Mutating a minibinder against a Lactobacillus kitasatonis surface protein

The target was the BspA family leucine-rich repeat surface protein from Lactobacillus kitasatonis.

Target sequence: IPRSILDIYLKALSNAGTKAVDLSGINLSPNVTSLHGLFASMPNLESVNLSGLDISHITDMSDMFLGDGNLESLDLSGLDLSNVTNTSLMFGWAGGKIKSVNLDNTKGVTREILDEYVNAARRTNKTNLDLSHITLASNIT

Starting binder sequence: SREARRELREAAREFRRTARERRRNNREAVDRGDREYLRGQGGEDFGILAQEYTEIRRKYRDVIEADPEARRLHRLMKRDLEELDALLNQ

Predicted complex (target, then binder):
């Protein structure tokens, strides 16, 4: 599925006031290298499921959830984020209500995503974080 | 086009003026230790600017991708958001 078709689809869902988007069953066209702003400015969005998508070739996830102030749940399980180099403002104005970030079997977890995973745990009063099933990007400091 | 570049320049100028004002107000709140202001008004300031930034990017995408000065203005607007974000997370 090309990025342009995905953008049309998501715009229609946003206009309909959709609260939950599940993309776990789609196949991105191989020439899509950027998810920049994919879910930006969807103020009604509460949950996004990207589990298991083949995004191993994606390099840019900047602004992806920018402005999504009602986002509560994000499923990134099984994703390969090893080639992602840009996550700037990925959760700008989106992080205040996120209560769950699923990183089960996720590879290449970047600093901004890890920070949001930890913040979600704090919002739900978790006292123990299990990172044993998460593979971090080699450039995390 | 020339008209789209002029419109972007005007929108960027207004965005940046507003961003400076909001950063000033939030800096003052940091200096006085007003965490309630930062969580409330500060968060709202960021949200409004983020929404405006996203809409400007969407409307002027072709100009931003084609014109070096438009790309520079767009990067400055993003830097404004990054600076406000940093203040709010002090």
């Amino acid at each position: 599925i090309p990025r342009s078709i995905l953008d049309i689809y998501l715009k229609a869902l946003s206009n309909a006031g959709t609260k939950a988007v599940d993309l776990s069953g789609i196949n991105l066209s191989p020439n899509v290298t950027s998810l920049h702003g994919l879910f930006a400015s969807m103020p009604n969005l509460e949950s996004v499921n990207l589990s298991g998508l083949d995004i191993s070739h994606i390099t840019d996830m900047s602004d992806m959830f920018l402005g999504d102030g009602n986002l509560e749940s994000l499923d990134l399980s099984g994703l390969d984020l090893s080639n992602v180099t840009n996550t700037s403002l990925m959760f700008g104005w989106a992080g205040g209500k996120i209560k769950s970030v699923n990183l089960d079997n996720t590879k290449g977890v970047t600093r901004e995503i890890l920070d949001e995973y930890v913040n979600a745990a704090r919002r739900t009063n978790k006292t123990n974080l299990d990172l044993s099933h998460i593979t971090l990007a080699s450039n995390i400091t | 086009s020339r008209e789209a570049r002029r419109e972007l320049r005007e929108a960027a100028r207004e965005f940046r003026r507003t961003a400076r004002e909001r950063r000033r107000n939030n800096r003052e709140a940091v200096d006085r230790g007003d965490r309630e202001y930062l969580r409330g008004q500060g968060g709202e300031d960021f949200g409004i600017l983020a929404q405006e930034y996203t809409e400007i990017r969407r409307k002027y995408r072709d100009v931003i991708e084609a014109d070096p000065e438009a790309r520079r203005l767009h990067r400055l607007m993003k830097r404004d958001l990054e600076e406000l974000d940093a203040l709010l997370n002090q």

Every structure and verdict here reflects a computed picture of the interface, and none was measured at the bench.

Step 1. We begin with G47L+T54H, both on the binder's second helix. Gly47 only grazed target Trp93, while Thr54 rested against target Ala40 and Ser41. If these mutations were introduced, the predicted verdict for binding was a large improvement, and this became the parent sequence. The binder shifted, bringing Leu47 against target Trp93 and His54 among target His36, Gly37, Ala40 and Asp63, with a hydrogen bond to the aspartate. Covering an aromatic ring and partnering a carboxylate both plausibly helped, though this step could not separate them.

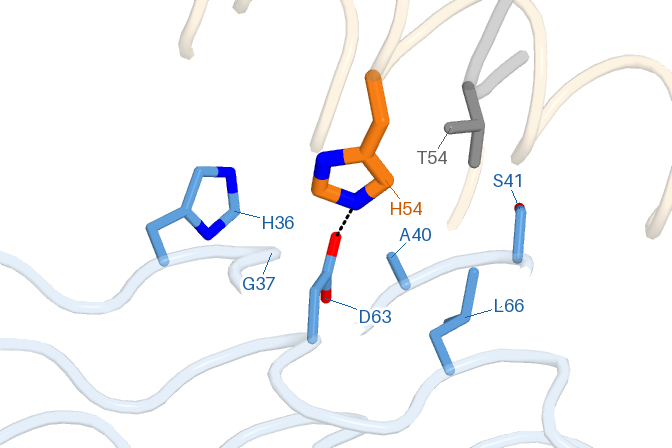
T54H near target His36, Ala40, Ser41 and Asp63, with the old side chain gray, the new one orange and the target's residues blue. The close-ups each come from a single predicted structure, whose polar contacts are dashed; only those that persist from model to model count as bonds in the text.

Step 2. Next came F46W+K78R. Binder Phe46 lay against target Leu66 and Trp93, and Lys78, on the third helix, formed a salt bridge with target Asp63. Introduce both, and what you got was a steep decline in predicted binding. No reliable bound arrangement emerged. Each mutation kept the chemical class but added bulk, so either might have spoiled the fit.

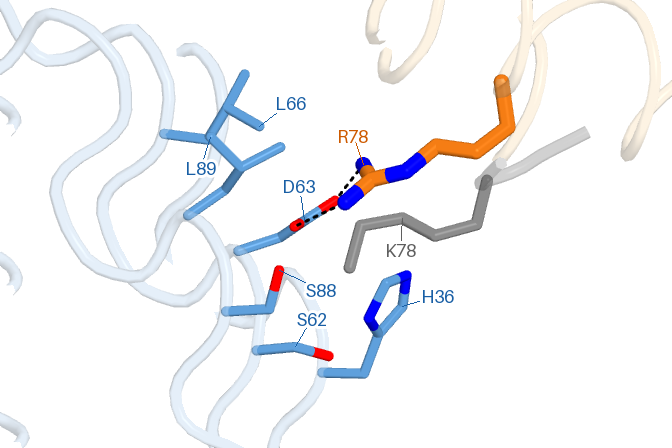
K78R beside target His36, Asp63, Ser88 and Leu89.

Step 3. R57Y replaced a second-helix arginine that touched target His36, paired with Asp7 and hydrogen-bonded to the Gly37 backbone, while sitting near the target's Arg3. In terms of predicted binding, R57Y made the binder superior to the parent sequence, and it was kept. Tyr57 simply leaned on target His36, which binder His74 now reached too. An uncharged ring probably suited a spot between histidine and arginine, although binder Arg58 now approached that same positive charge.

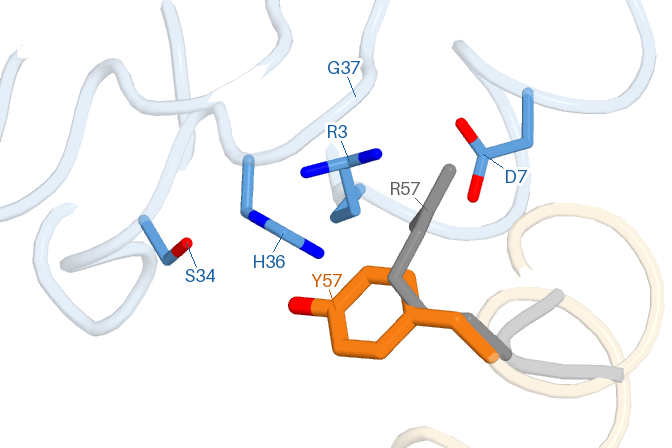
R57Y with target Arg3, Asp7, His36 and Gly37.

Step 4. Now consider Y53S+R58I, on the same helix. Tyr53 touched and hydrogen-bonded to target His36. Arg58, though near target Arg3, contacted Asp7 and hydrogen-bonded to the target backbone at Gly37 and Ala40. The prediction: binding deteriorated versus the parent sequence. Ser53 made no lasting contact, Ile58 kept only target Asp7, and binder His54 lost target Asp63. New contacts, including a salt bridge from binder Arg61 to target Asp7, apparently fell short of replacing the lost hydrogen bonds.

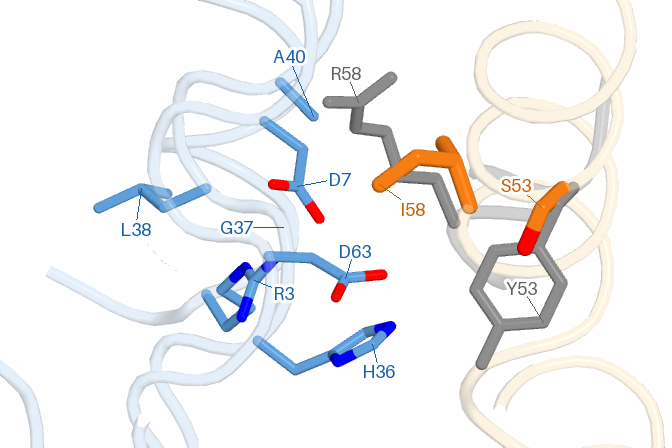
Y53S+R58I facing target Asp7, His36, Gly37 and Ala40.

Step 5. F46V+K78G shortened two binder side chains. Phe46 covered target Leu66 and Trp93, while Lys78 paired with target Asp63 and by now hydrogen-bonded to Ser88. What the pair produced was much weaker predicted binding, with no dependable placement on the target. Losing the ring, losing the charge or loosening the helix with glycine could each have contributed.

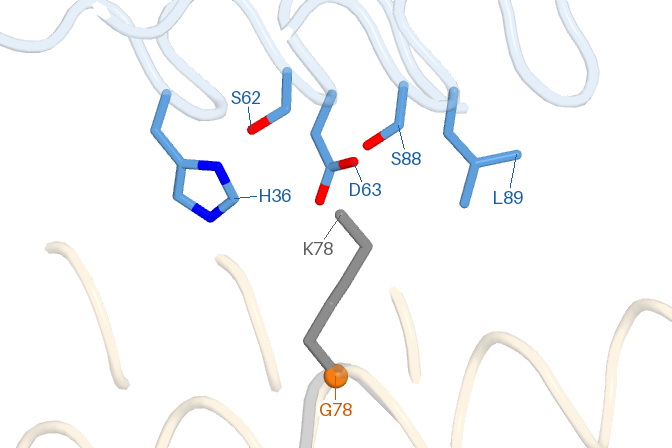
K78G laid onto the earlier design's pose, near target Asp63, Ser88 and Leu89.

Step 6. Q51G removed a second-helix side chain that rested on target Ser41. Carrying Q51G, the binder was predicted to bind about as well as the parent sequence, which stayed in place. Gly51 scarcely reached the serine, and salt bridges appeared from binder Glu55 and Arg61 to target Lys11 and Asp7, respectively. Either the glutamine contributed little or those pairs offset its loss.

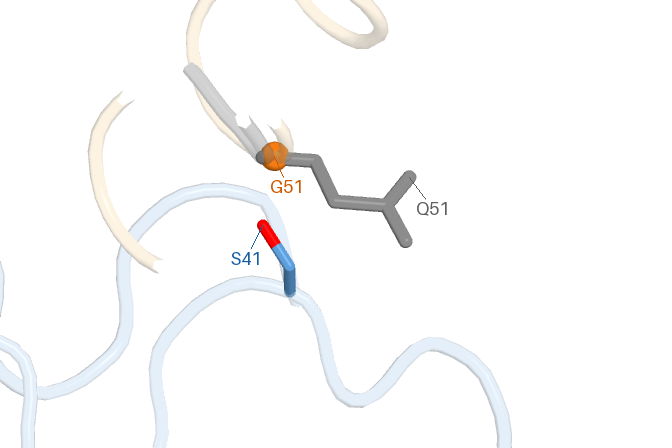
Q51G opposite target Ser41.

Step 7. H54L exchanged the binder histidine that sat against target Ala40 and Asp63 and hydrogen-bonded to the latter. If leucine went in, the computed verdict for binding was severe impairment. The binder's position became uncertain, leaving no contacts to read. Leucine cannot donate a hydrogen bond, so it may have deprived the aspartate of a needed partner.

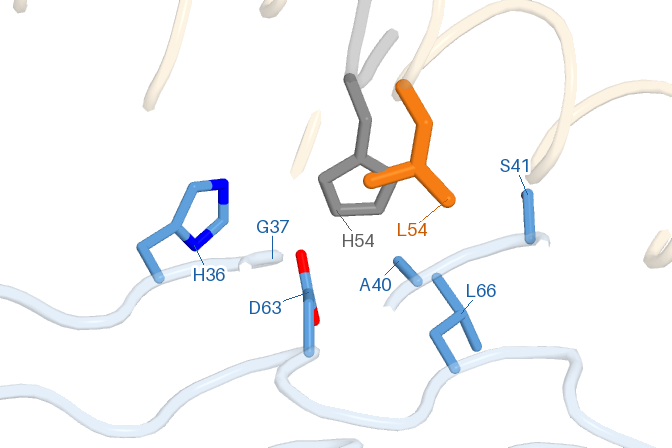
H54L among target His36, Ala40, Asp63 and Leu66.

Step 8. H54N put a small polar amide where that histidine met target Ala40 and Asp63. Make this mutation, and what you got was a sharp drop in expected binding. Asn54 retained only target Ala40. Binder Tyr53 also lost its hydrogen bond to target His36, and binder Arg58 left target Asp7. Polarity alone seemed insufficient without histidine's reach and shape.

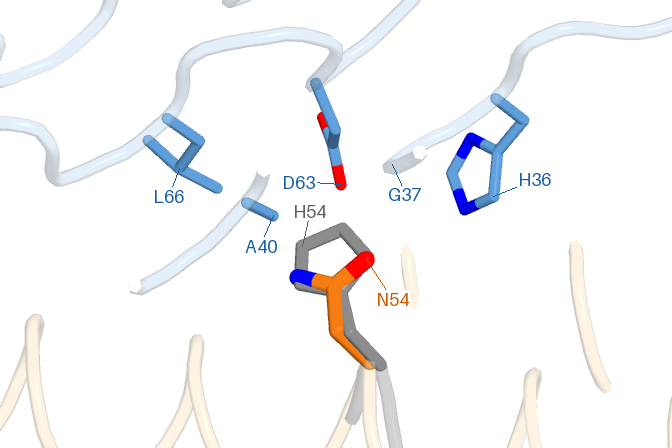
H54N near target His36, Ala40 and Asp63.

Step 9. Y57E placed an acid where the binder's ring lay against target His36. In terms of modelled binding, it made the binder inferior to the parent sequence. Glu57 did hydrogen-bond to that histidine, but binder Tyr53 no longer nestled against it, and binder Arg58 lost its bond to the target's Gly37 backbone. Since tyrosine had now outperformed both arginine and glutamate, this position seemed to prefer a neutral ring to either charge.

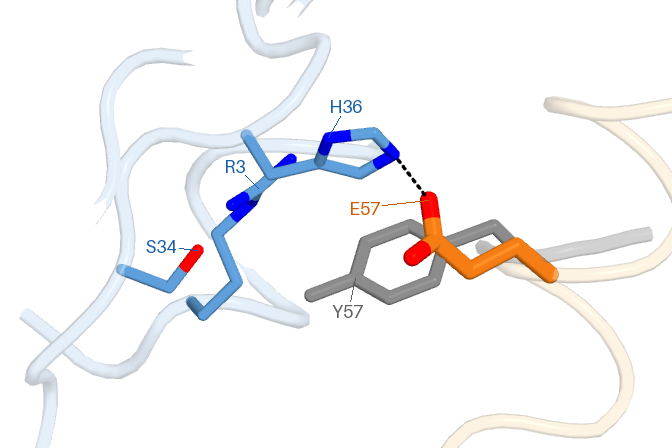
Y57E with target Arg3, Ser34 and His36.

Step 10. A50R+Q90R added two positive charges. Second-helix Ala50 just brushed target Ser41 and Leu66, and Gln90, at the binder's end, had no regular partner. The forecast: binding deteriorated badly versus the parent sequence. The binder moved, with Arg50 meeting target Trp93 and Arg90 staying free. Binder Leu47 lost that tryptophan, and binder Phe46 lost target Leu66. Crowding at position 50 seemed the likelier cause, though neither mutation was tested alone.

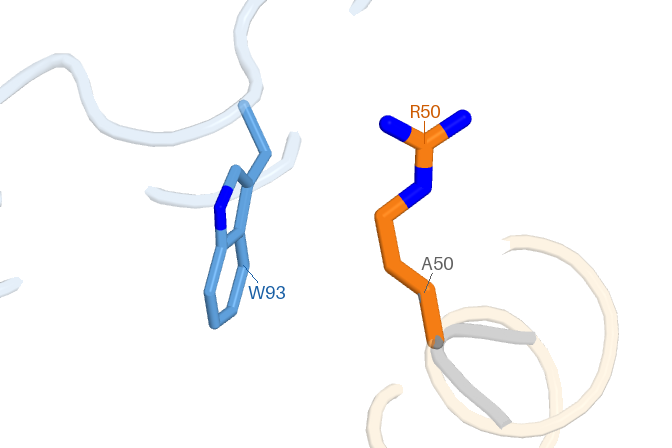
A50R beside target Trp93, with the old binder laid onto the new pose.

Step 11. Y57R+D85E restored an arginine and lengthened a third-helix acid. Tyr57 touched target His36, while Asp85 hydrogen-bonded to target Trp93 and formed a salt bridge with Arg123. What these mutations produced was far weaker computed binding and no trustworthy arrangement of the complex. Undoing step 3 probably cost something, but the glutamate's share remained unknown.

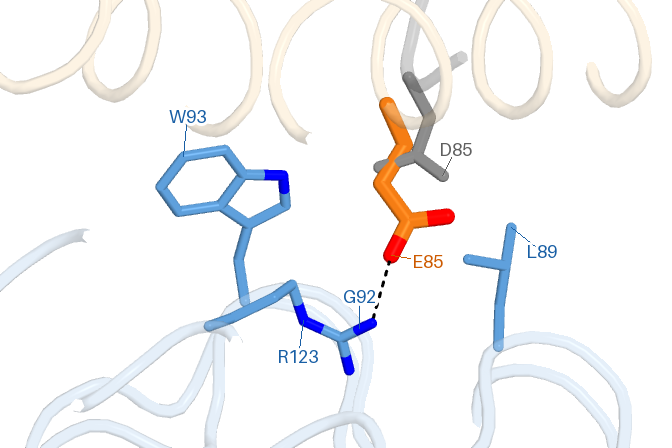
D85E near target Leu89, Gly92, Trp93 and Arg123.

Step 12. D85Y changed only that binder aspartate, the partner of target Trp93 and Arg123. Carrying it, the binder was expected to be much like the parent sequence in affinity, and Asp85 was retained. Tyr85 spread across target Leu89, Gly92, Trp93 and Arg123. Broader surface contact apparently made up for the lost polar bonds, without adding anything beyond them.

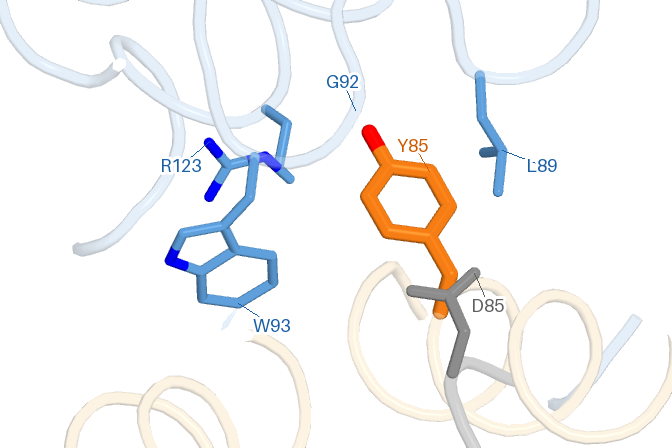
D85Y alongside target Leu89, Gly92, Trp93 and Arg123.

Step 13. R58Y+D85W replaced the same aspartate together with binder Arg58, which touched target Asp7 and bonded to the Gly37 and Ala40 backbone. If both rings were introduced, the predicted verdict for binding was heavy impairment. Tyr58 kept target Asp7 and the Gly37 bond but lost the Ala40 bond. Trp85 covered the same patch as Tyr85, plus target Ala120. Since position 85 had tolerated a ring, losing Arg58 was a plausible cause, but tryptophan's bulk could not be excluded.

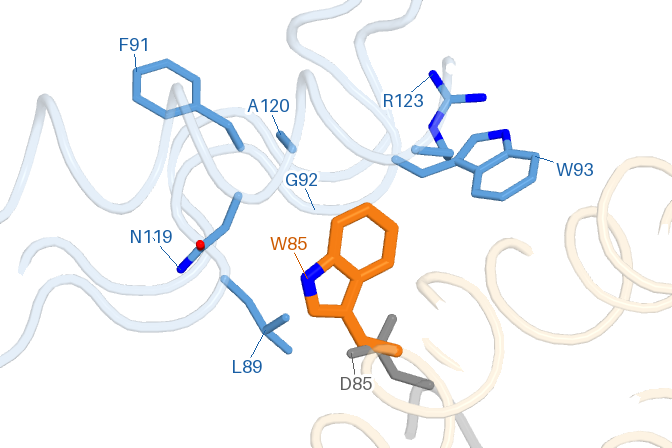
D85W with target Leu89, Trp93, Ala120 and Arg123.

Step 14. R35K+L47K put two lysines on the second helix. Arg35 had no persistent target contact, whereas Leu47 lay on target Trp93. Bring in both, and what you got was a decline in predicted binding. Neither lysine engaged the target steadily. The simplest reading was that the tryptophan had lost a useful hydrophobic partner.

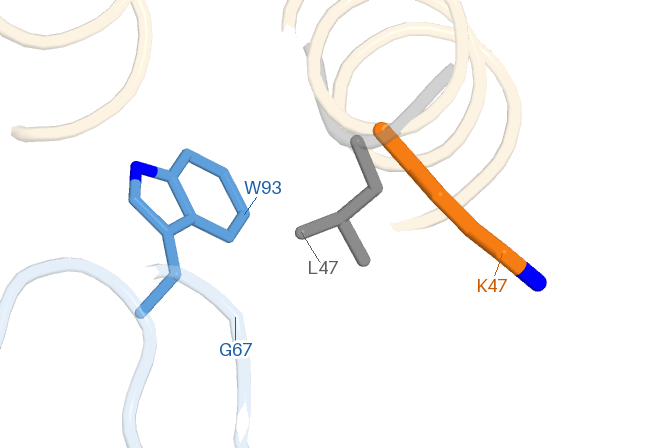
L47K opposite target Gly67 and Trp93.

Step 15. R61L+K78H changed two basic residues. Second-helix Arg61 pressed against the similarly charged target Arg3, and Lys78 bonded to target Asp63 and Ser88. In terms of expected binding, the pair made the binder superior to the parent sequence, and both were carried forward. Leu61 still touched target Arg3, while His78 settled against target His36 and Asp63, hydrogen-bonding to the latter. Binder His54 also gained target Leu66. Relief of repulsion, a snugger partner for the aspartate, or both could explain the gain.

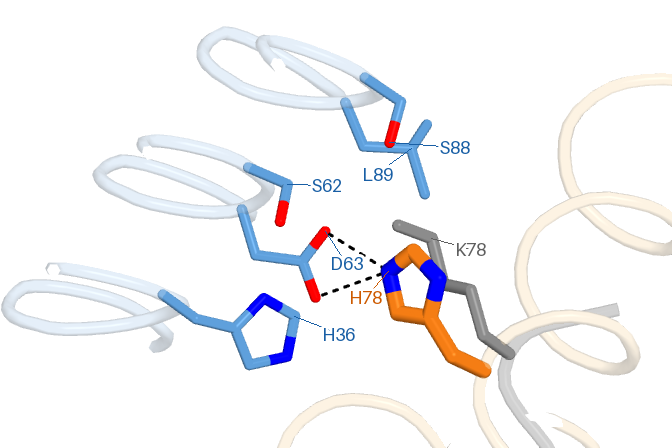
K78H among target His36, Asp63, Ser88 and Leu89.

Step 16. H54M returned to the binder histidine, which now touched target Ala40, Asp63 and Leu66 and still hydrogen-bonded to the aspartate. The prediction: binding deteriorated greatly versus the parent sequence. Met54 reached only target Gly37 and Ala40, and binder Gln51 and Arg58 slipped off target Ser41 and Asp7, respectively. As with leucine and asparagine, the likely problem was an inability to reproduce histidine's bond to target Asp63.

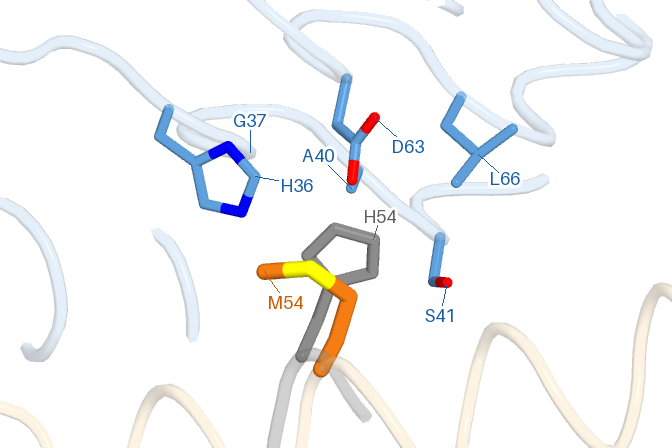
H54M facing target Gly37, Ala40, Asp63 and Leu66.

Step 17. In Q51N+D85F, the outgoing glutamine touched target Ser41, and the outgoing aspartate touched target Leu89 and hydrogen-bonded to Trp93. What this pair produced was weaker modelled binding. Asn51 kept the serine, and Phe85 lay over target Leu89, Gly92 and Trp93 without the hydrogen bond. Both positions had tolerated other mutations in the earlier parent sequence, and the contacts did not clearly explain this decline.

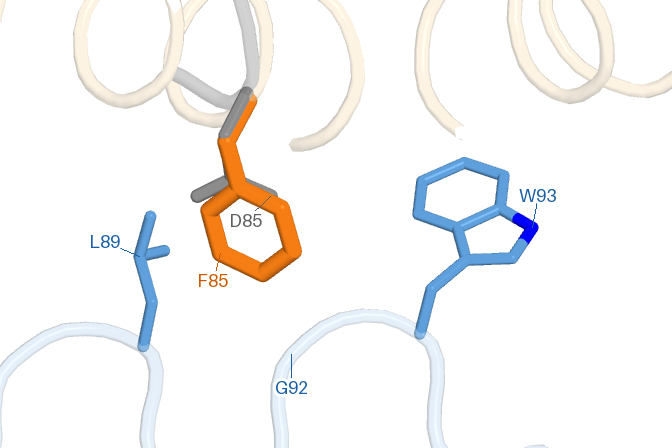
D85F beside target Leu89, Gly92 and Trp93.

Step 18. G43A+Y57P altered the second helix, where Gly43 skimmed target Trp93 and Tyr57 rested on target His36. Carrying both, the binder was predicted to be much weaker than the parent sequence. Ala43 met the tryptophan, but Pro57 held no contact, and binder Arg58 moved from target Asp7 and Gly37 toward the positive Lys11. Proline lacks the backbone hydrogen that a helix uses, so it may have distorted this stretch as well as removing the aromatic ring.

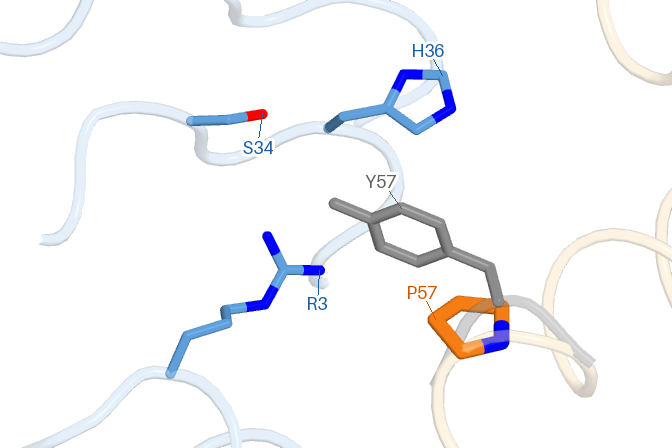
Y57P near target Arg3, Ser34 and His36.

Step 19. Y53R+E55D replaced binder Tyr53, which touched and hydrogen-bonded to target His36, and Glu55, which had no stable partner. If these went in, the computed verdict for binding was major impairment. Asp55 stayed unengaged, while Arg53 kept a bond to target His36 and added a salt bridge to Asp63. Binder Arg58 lost its bond to target Ala40. The new arginine may have disturbed a site already served by two binder histidines, though its effect was not isolated.

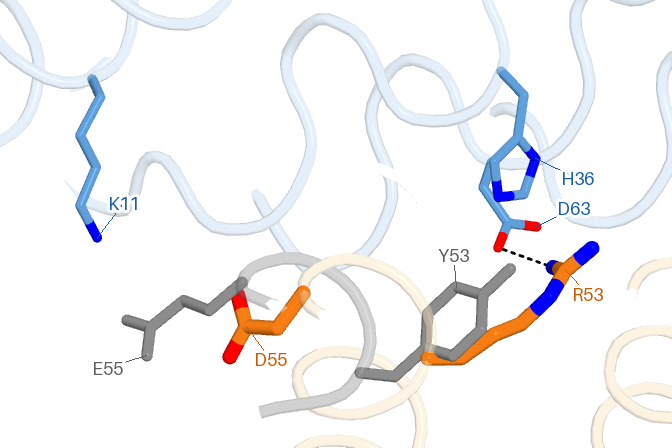
Y53R+E55D with target Lys11, His36 and Asp63.

The best design was the parent sequence from step 15, carrying G47L+T54H+R57Y+R61L+K78H. It was predicted to bind far better than the starting binder, and its interface was modelled with confidence.

Final binder sequence: SREARRELREAAREFRRTARERRRNNREAVDRGDREYLRGQGGEDFLILAQEYHEIYRKYLDVIEADPEARRLHRLMHRDLEELDALLNQ

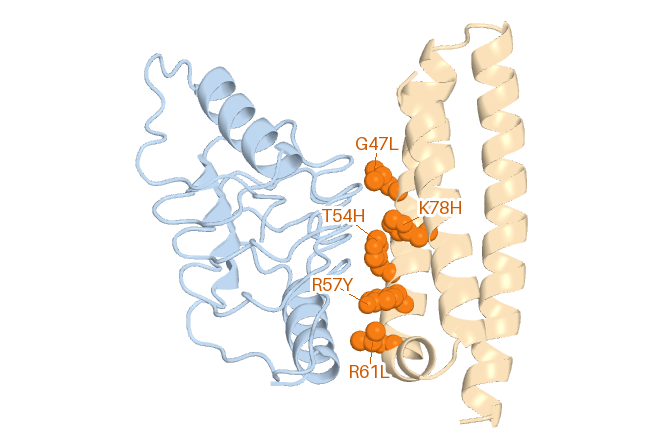
The whole final complex, with the target pale blue, the binder pale orange and the side chains that differ from the start as orange spheres.

So what did this target want? Most clearly, the predictions favored histidine at binder position 54, hydrogen-bonded to target Asp63, where leucine, asparagine and methionine each fell far short. Around target His36, they favored a group of binder rings: Tyr53, Tyr57 and His78, of which only Tyr57 was tested alone. Binder Arg58 supplied hydrogen bonds to the target backbone, and neutral Leu61 faced target Arg3.

Around target Trp93, the predictions favored hydrophobic cover from binder Phe46 and Leu47, on the evidence of paired mutations. Binder Leu88 joined that patch and Glu82 bonded to target Ser88, but neither was varied. Binder position 85 accepted aspartate or tyrosine, and position 51 glutamine or glycine.

The predictions argued against either charge at binder position 57 and, less directly, against positive charge at 47, 53 or 61, bulk at 50, replacing Arg58 and putting proline in the contact helix. An added salt bridge or a larger ring was no assurance of better predicted binding, especially when existing hydrogen bonds were lost along the way.